Antibody Fv variants against a DUF1707 domain-containing protein

The target, a DUF1707 domain-containing protein from Nocardioidaceae: MTDMNQDNARTEALQRVVERVTSWQETATEGTIHDELDKGLREAGITLTEAQRDQVAEDISEGREVDVASLGASDEGGPA

The starting Fv: VH: EVTLKESGPALVKPTQTLTLTCTFSGFSLSALNALAGWIRQPPGKALEWLANIYYSDIKDYNPSLKNRLTISKDTSKNQVVLTMTNMDPVDTATYYCARDSFSHNLVWGQGTMVTVSS VL: DIQMTQSPSSLSASVGDRVTITCLASEDIDGYLAWYQQKPGKAPKLLIYAASTLQSGVPSRFSGSGSGTDYTLTISSLQPEDFATYYCQQGDSYPWTFGGGTKVEIK

Folding the sequences together gives this model.
Amino acid sequence: MTDMNQDNARTEALQRVVERVTSWQETATEGTIHDELDKGLREAGITLTEAQRDQVAEDISEGREVDVASLGASDEGGPA
Amino acid sequence: EVTLKESGPALVKPTQTLTLTCTFSGFSLSALNALAGWIRQPPGKALEWLANIYYSDIKDYNPSLKNRLTISKDTSKNQVVLTMTNMDPVDTATYYCARDSFSHNLVWGQGTMVTVSS
Amino acid sequence: DIQMTQSPSSLSASVGDRVTITCLASEDIDGYLAWYQQKPGKAPKLLIYAASTLQSGVPSRFSGSGSGTDYTLTISSLQPEDFATYYCQQGDSYPWTFGGGTKVEIK
Repeated sequence: MTDMNQDNARTEALQRVVERVTSWQETATEGTIHDELDKGLREAGITLTEAQRDQVAEDISEGREVDVASLGASDEGGPA
Repeated sequence: EVTLKESGPALVKPTQTLTLTCTFSGFSLSALNALAGWIRQPPGKALEWLANIYYSDIKDYNPSLKNRLTISKDTSKNQVVLTMTNMDPVDTATYYCARDSFSHNLVWGQGTMVTVSS
Repeated sequence: DIQMTQSPSSLSASVGDRVTITCLASEDIDGYLAWYQQKPGKAPKLLIYAASTLQSGVPSRFSGSGSGTDYTLTISSLQPEDFATYYCQQGDSYPWTFGGGTKVEIK
């Protein structure tokens, strides 16, 4: 309970990153999607595992909706 | 081709609530890349961002206007709606809806002039 | 928020002149810079996106350049229809932010 506000804020920040990168899906290579995702995560101060990041990039490339709540609420994450 | 069209009153009295609607054509607000918002421009003055709404229904507001603004969308009508309460003559401006594009430039509506006076 | 400082605020030039307008961003915007032309009573019209890419249908006398924090719009040979106000906009992060505008008057 004490971390619910931080989890919501992190989830919203991650959602913003994902939706910004999704704007590229019609015209971008997979490499561009990966690069924009990495940039957005870094700017938001969000760390994902390599597997999570690869799955997010694949979902965006394939036009699938990303389940951000499962990523933002997970126990991923302190400093690299 | 994506187009955006604003509709709403041209004249509003002080203290009234302004409601503006933006209707999209050639683009669906149900798309995963749907991000839209509102910008205003007082006559002869700079552009001022008001609000935006994401596909996921996350919303951002200009902090100086946050308590007066509400943005929402109706994906079944392909519309984004802005409500601004307690209008004042200083709010007289052209109001534009806009959509973020692939290169993060904006696609603009034609704009609608809103005059606030008695 | 990323501040955009646009200069000059106004200029007068003759038909055929080269015109240069600059925007400085308060931090690196990675080339996510757009230029718009706005005529009185009209919405902004996109000229250049991604710092240097010319929008379809825009005359080739318009060009954009720059990287990092420093960006430039150039009109290589000013025409009578180029009388307008020009704005830059960064798209690197939200909120959207704009330069203060440059009013170009034809002598």

The target site centres on a helical stretch carrying Arg16, Glu19, Arg20, Ser23 and Trp24. It also takes in helical Glu36 and Lys39, and loop residues including Glu26, Thr27, Arg64 and Glu65. Numbering is sequential along each chain. All structures and outcomes here are computed predictions, with no assay behind them.

1. Heavy-chain D60F is predicted to weaken binding. Asp60, in CDR-H2, forms a salt bridge with target Arg16, which an uncharged ring cannot make. The candidate has no reliable pose, so that explanation is an inference.

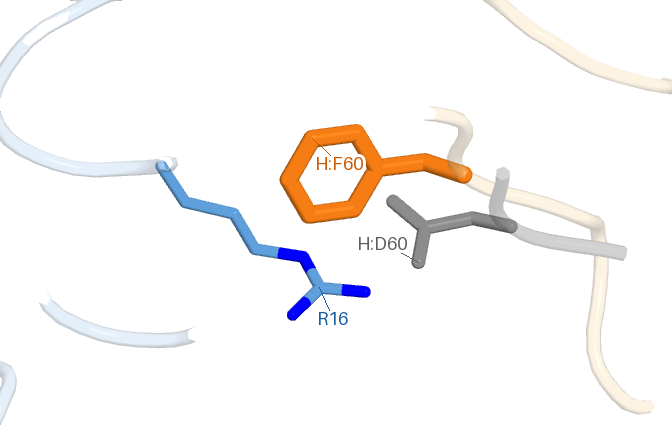
Heavy-chain D60F overlaid on the earlier pose, with the old side chain gray, the new one orange and target Arg16 blue. Each close-up shows one of several predicted models, with close polar atoms joined by dashes; the text counts only contacts that most of the models share.

2. Heavy-chain D60A also reduces predicted binding, again with an uncertain pose. Since small and large neutral residues both lose ground, the missing charge beside target Arg16 is a likelier cause than crowding.

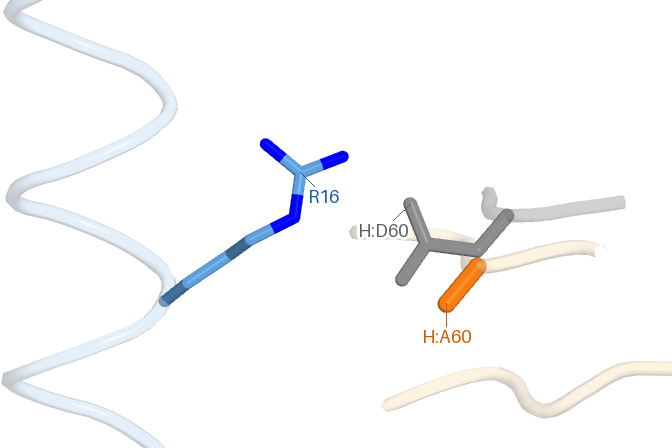
Heavy-chain D60A overlaid on the earlier pose, beside target Arg16.

3. With heavy-chain Y54E and H104W plus light-chain Y32W, predicted affinity falls. Heavy-chain Tyr54 lies against target Arg16 and Glu19, and heavy-chain His104 against Arg20. Light-chain Tyr32 touches target Trp24 and hydrogen-bonds to Glu36. The glutamate might repel Glu19 and the tryptophans might fit poorly, but the new contacts are unresolved.

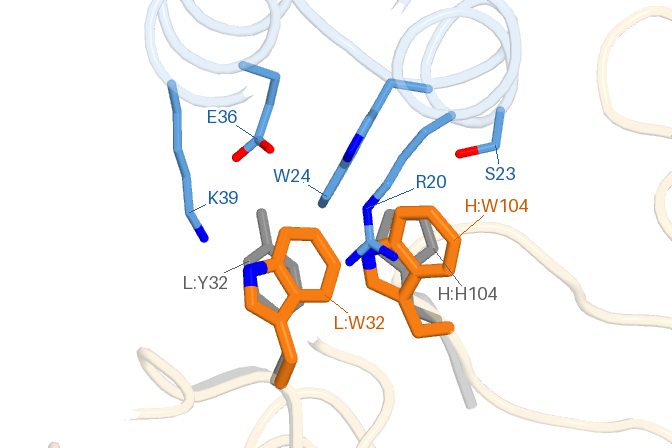
Light-chain Y32W and heavy-chain H104W on the earlier pose, near target Arg20, Trp24 and Glu36.

4. Heavy-chain F102Y is predicted to strengthen binding. Both versions of this CDR-H3 residue rest against target Thr27, so the contacts do not explain what the hydroxyl adds. This candidate becomes the running best.

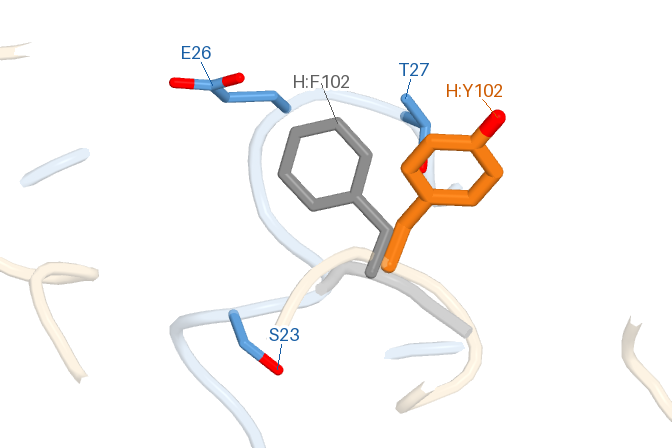
Heavy-chain F102Y with target Ser23, Glu26 and Thr27.

5. Heavy-chain S56P with light-chain S93Y makes the modelled interaction much weaker. Heavy-chain Ser56 touches target Gln15 and hydrogen-bonds to Glu19 through both backbone and side chain, whereas light-chain Ser93 only grazes target Arg20. Proline has neither an amide hydrogen nor a hydroxyl, making it the likelier cause, though there is no dependable pose to check.

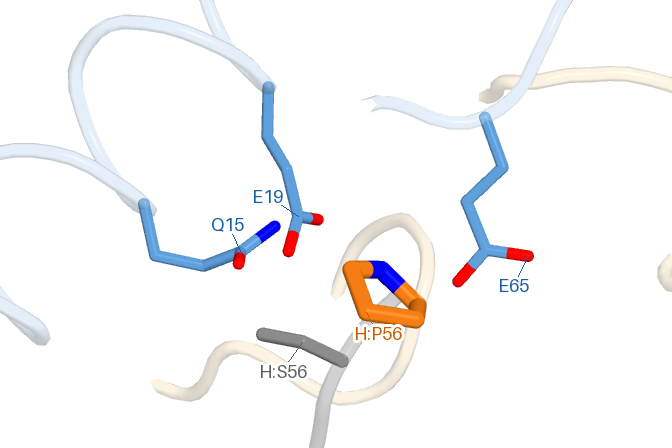
Heavy-chain S56P on the earlier pose, near target Gln15, Glu19 and Glu65.

6. Combining heavy-chain D60Y with light-chain Y32N and G91D is predicted to destabilize the complex. The mutations remove the acid paired with target Arg16 and the ring against target Trp24 and Glu36. They also add a side chain to light-chain Gly91, whose backbone hydrogen-bonds to target Arg20. Any of these could matter, and the new geometry is uncertain.

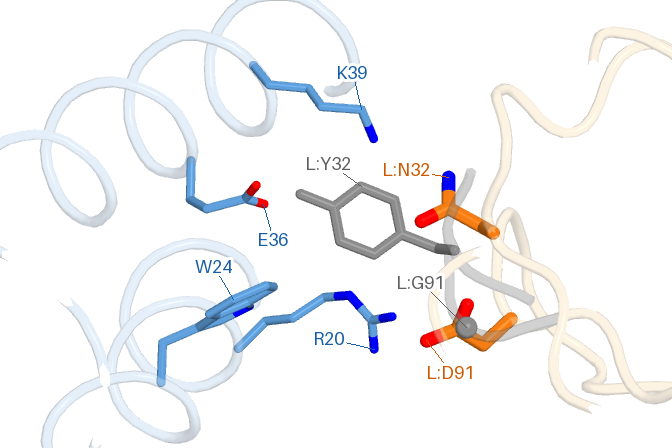
Light-chain Y32N and G91D on the earlier pose, near target Arg20, Trp24, Glu36 and Lys39.

7. Heavy-chain S56K and D60Q sharply reduce predicted binding. Lysine might look like a partner for target Glu19, but it replaces a compact hydrogen-bonding hydroxyl, while glutamine gives up the charge facing target Arg16. The Fv cannot be placed reliably, and both losses may contribute.

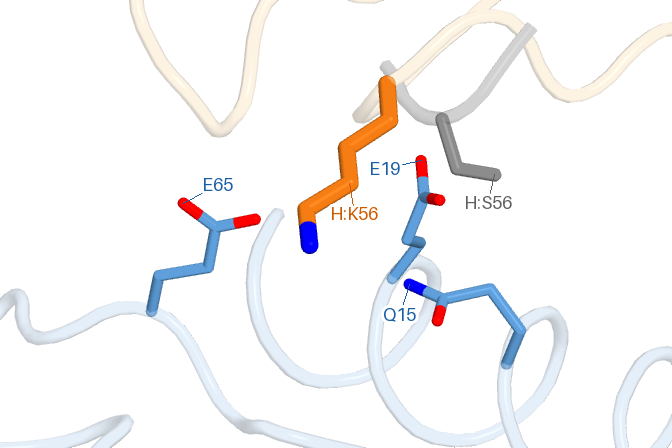
Heavy-chain S56K on the earlier pose, near target Gln15, Glu19 and Glu65.

8. Heavy-chain L32E and Y55H with light-chain S93G lower predicted affinity. Heavy-chain Leu32 lies against target Arg64 and Glu65, and heavy-chain Tyr55 contacts target Glu19 and Glu65. An acid near Glu65 could be repelled, a smaller ring could pack less well, and glycine could loosen CDR-L3. The model is too uncertain to say which.

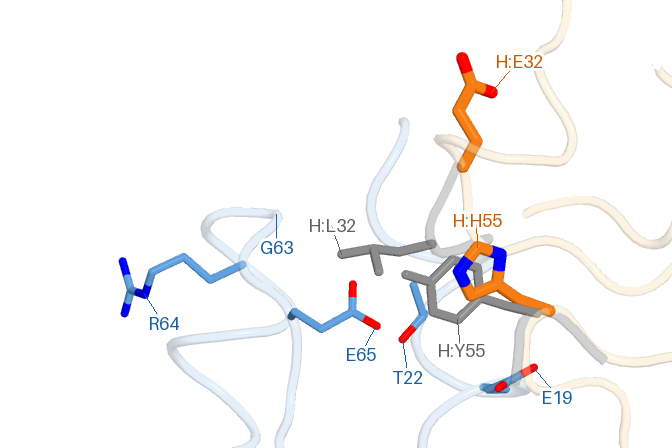
Heavy-chain Y55H and L32E with target Glu19, Arg64 and Glu65.

9. Heavy-chain Y55F, Y102H and N105F improve predicted binding. Where Tyr102 touched target Thr27, His102 makes backbone hydrogen bonds to target Arg20 and Ser23, sits against Arg20 and Trp24, and hydrogen-bonds to Glu36. Phe55 keeps its contacts with target Glu19 but loses Glu65, and neither residue at 105 touches the target steadily. Heavy-chain His104 releases target Arg20 and Trp24, while heavy-chain Leu35 and Ser101 gain contacts with target Ser23. This suggests a reseated CDR-H3, though no single mutation can be credited. All three enter the running best.

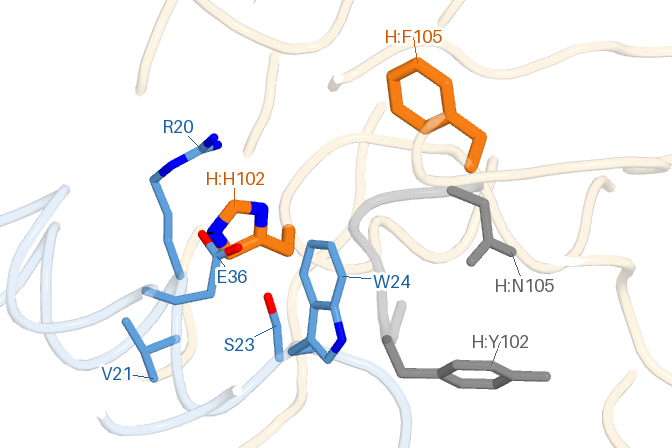
Heavy-chain Y102H and N105F, with the old binder overlaid on the new pose, near target Arg20, Ser23, Trp24 and Glu36.

10. Heavy-chain D60R is predicted to weaken binding greatly. No trustworthy pose emerges, but reversing the charge plausibly turns attraction to target Arg16 into repulsion, consistent with the smaller penalties for phenylalanine and alanine.

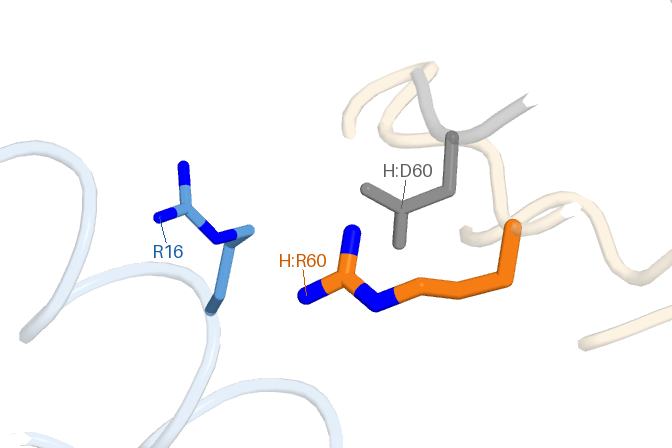
Heavy-chain D60R beside target Arg16.

11. Light-chain W96F leaves predicted binding essentially unchanged. Trp96, in CDR-L3, leans on target Arg20, while the smaller ring makes no steady contact. That packing appears dispensable, and the running best keeps tryptophan.

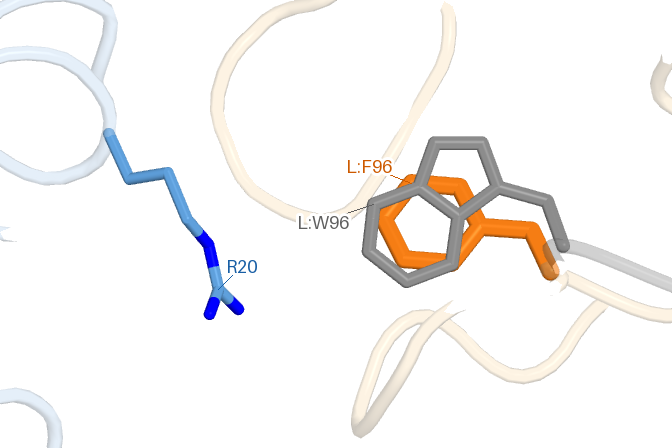
Light-chain W96F beside target Arg20.

12. With heavy-chain D100I and H102F, predicted affinity rises. Phe102 keeps the backbone hydrogen bonds to target Arg20 and Ser23. It loses histidine's bond to target Glu36 but nestles against Arg20, Val21, Trp24 and Glu36, whose nonpolar surfaces may suit a phenyl ring. Position 100 only brushes target Ser23 before and after. New hydrogen bonds also join heavy-chain Asn33 to target Glu26 and light-chain Tyr32 to target Lys39. The mutations' effects cannot be separated, and both are carried forward.

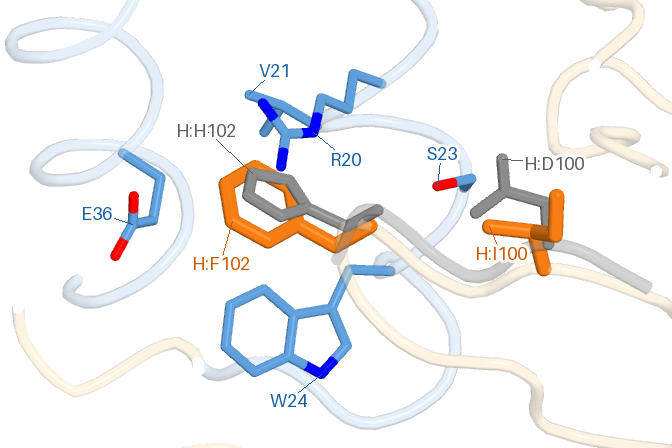
Heavy-chain H102F and D100I with target Arg20, Val21, Ser23, Trp24 and Glu36.

13. Heavy-chain F55Y makes no appreciable difference to predicted binding. Both residues contact target Glu19 through packing and a backbone hydrogen bond, and the restored hydroxyl does not recover its bond to target Glu65. Phe55 stays.

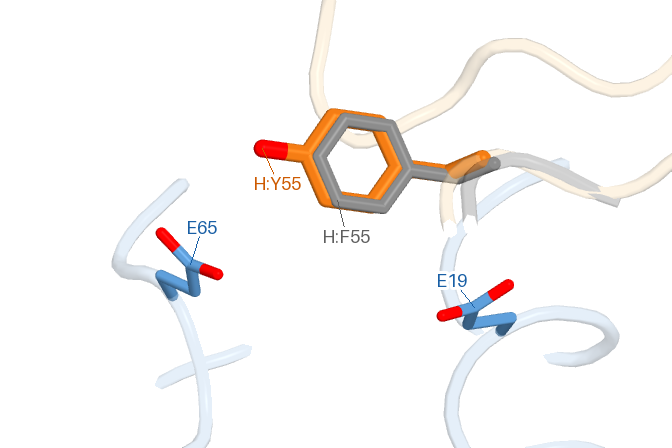
Heavy-chain F55Y with target Glu19 and Glu65.

14. Heavy-chain F55W with light-chain D30E and Y49W weakens the modelled interaction. Heavy-chain Trp55 adds contact with target Glu65, and light-chain framework position 49 still meets target Trp24. Light-chain Glu30 retains the salt bridge to target Lys39 but comes close to target Glu43. Repulsion there is one possible cost, and the bulkier rings are another.

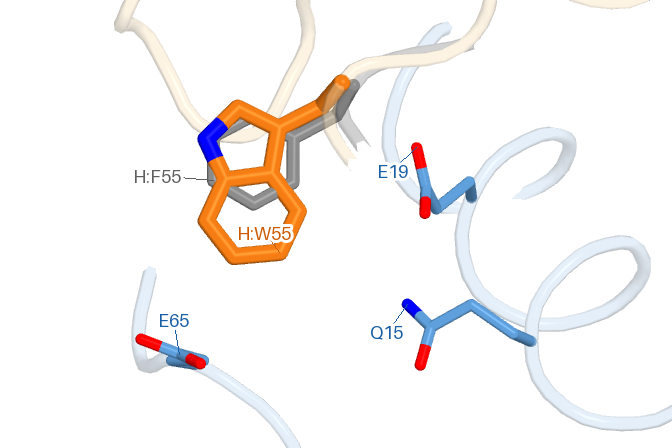
Heavy-chain F55W with target Gln15, Glu19 and Glu65.

15. Heavy-chain L32R, N33S and S56L are predicted to destabilize the complex substantially. Arg32 gains a salt bridge to target Glu65, while Ser33 keeps the bond to target Glu26 but loses Thr22. Leu56 retains the backbone bond to target Glu19, yet loses the side-chain bond and the contact with Gln15. Nearby heavy-chain Phe55 and Ile58 also lose some packing, so disruption of CDR-H2 may outweigh the new charge pair.

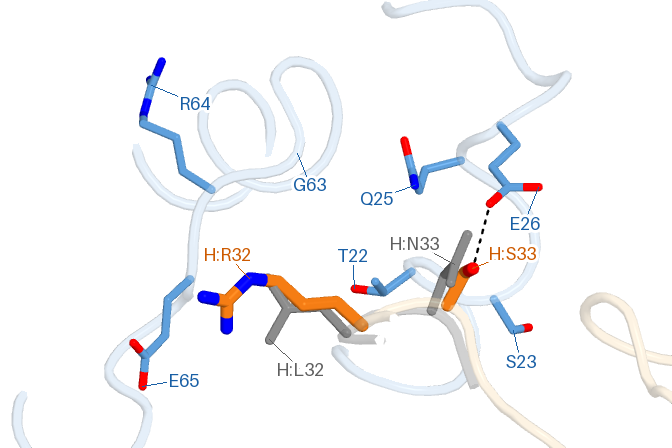
Heavy-chain N33S and L32R with target Thr22, Ser23, Glu26, Arg64 and Glu65.

16. With heavy-chain F27D and N33S plus light-chain G91A, predicted affinity falls steeply. Heavy-chain position 27 loses its faint contact with target Glu26, and removing its ring may unsettle CDR-H1. Heavy-chain Ser33 lacks asparagine's hydrogen bond to Glu26 this time, and light-chain Ala91 loses the backbone bond to target Arg20. The cost may be shared, and the running best stands.

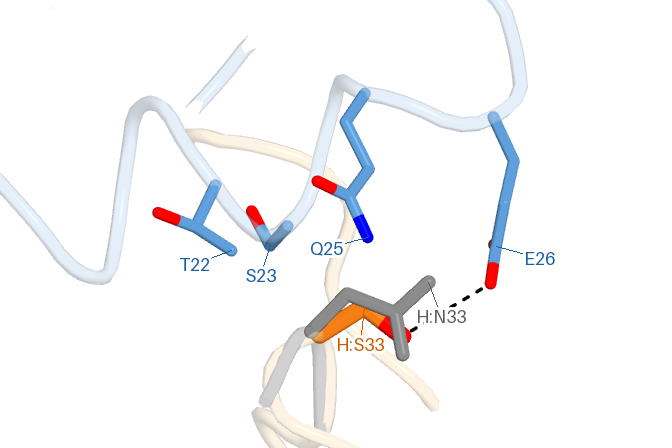
Heavy-chain N33S with target Thr22, Ser23, Gln25 and Glu26.

The best design overall is candidate 12: VH: EVTLKESGPALVKPTQTLTLTCTFSGFSLSALNALAGWIRQPPGKALEWLANIYFSDIKDYNPSLKNRLTISKDTSKNQVVLTMTNMDPVDTATYYCARISFSHFLVWGQGTMVTVSS VL: DIQMTQSPSSLSASVGDRVTITCLASEDIDGYLAWYQQKPGKAPKLLIYAASTLQSGVPSRFSGSGSGTDYTLTISSLQPEDFATYYCQQGDSYPWTFGGGTKVEIK

It differs from the start by heavy-chain Y55F, D100I and N105F, with position 102 back to phenylalanine but making different contacts. Predicted binding is much stronger than at the start, and the modelled interface is moderately confident.

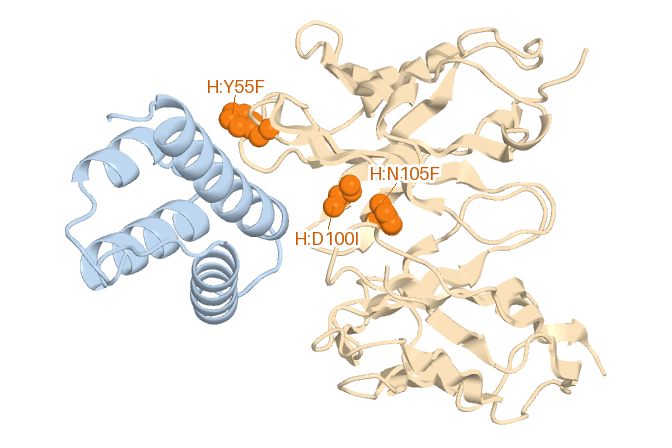
The final complex, with the target pale blue, the binder pale orange and side chains that differ from the start as orange spheres.

For this target, the predictions favor an acid at heavy-chain 60 facing target Arg16, the preference best supported by single mutations. They also favor a small hydrogen-bonding serine at heavy-chain 56 beside target Glu19, and phenylalanine at heavy-chain 102 seated among target Arg20, Val21 and Trp24, although that evidence comes from combined mutations. Heavy-chain 55 accepts phenylalanine or tyrosine.

Around these, the favored model pairs heavy-chain Asn33 and Arg99 with target Glu26, light-chain Asp30 and Tyr32 with the target's Lys39 and Glu36 patch, and the light-chain Gly91 backbone with target Arg20. The predictions argue against a neutral or, especially, positive residue at heavy-chain 60. More tentatively, they disfavor proline or a long side chain at heavy-chain 56, and replacing glycine at light-chain 91.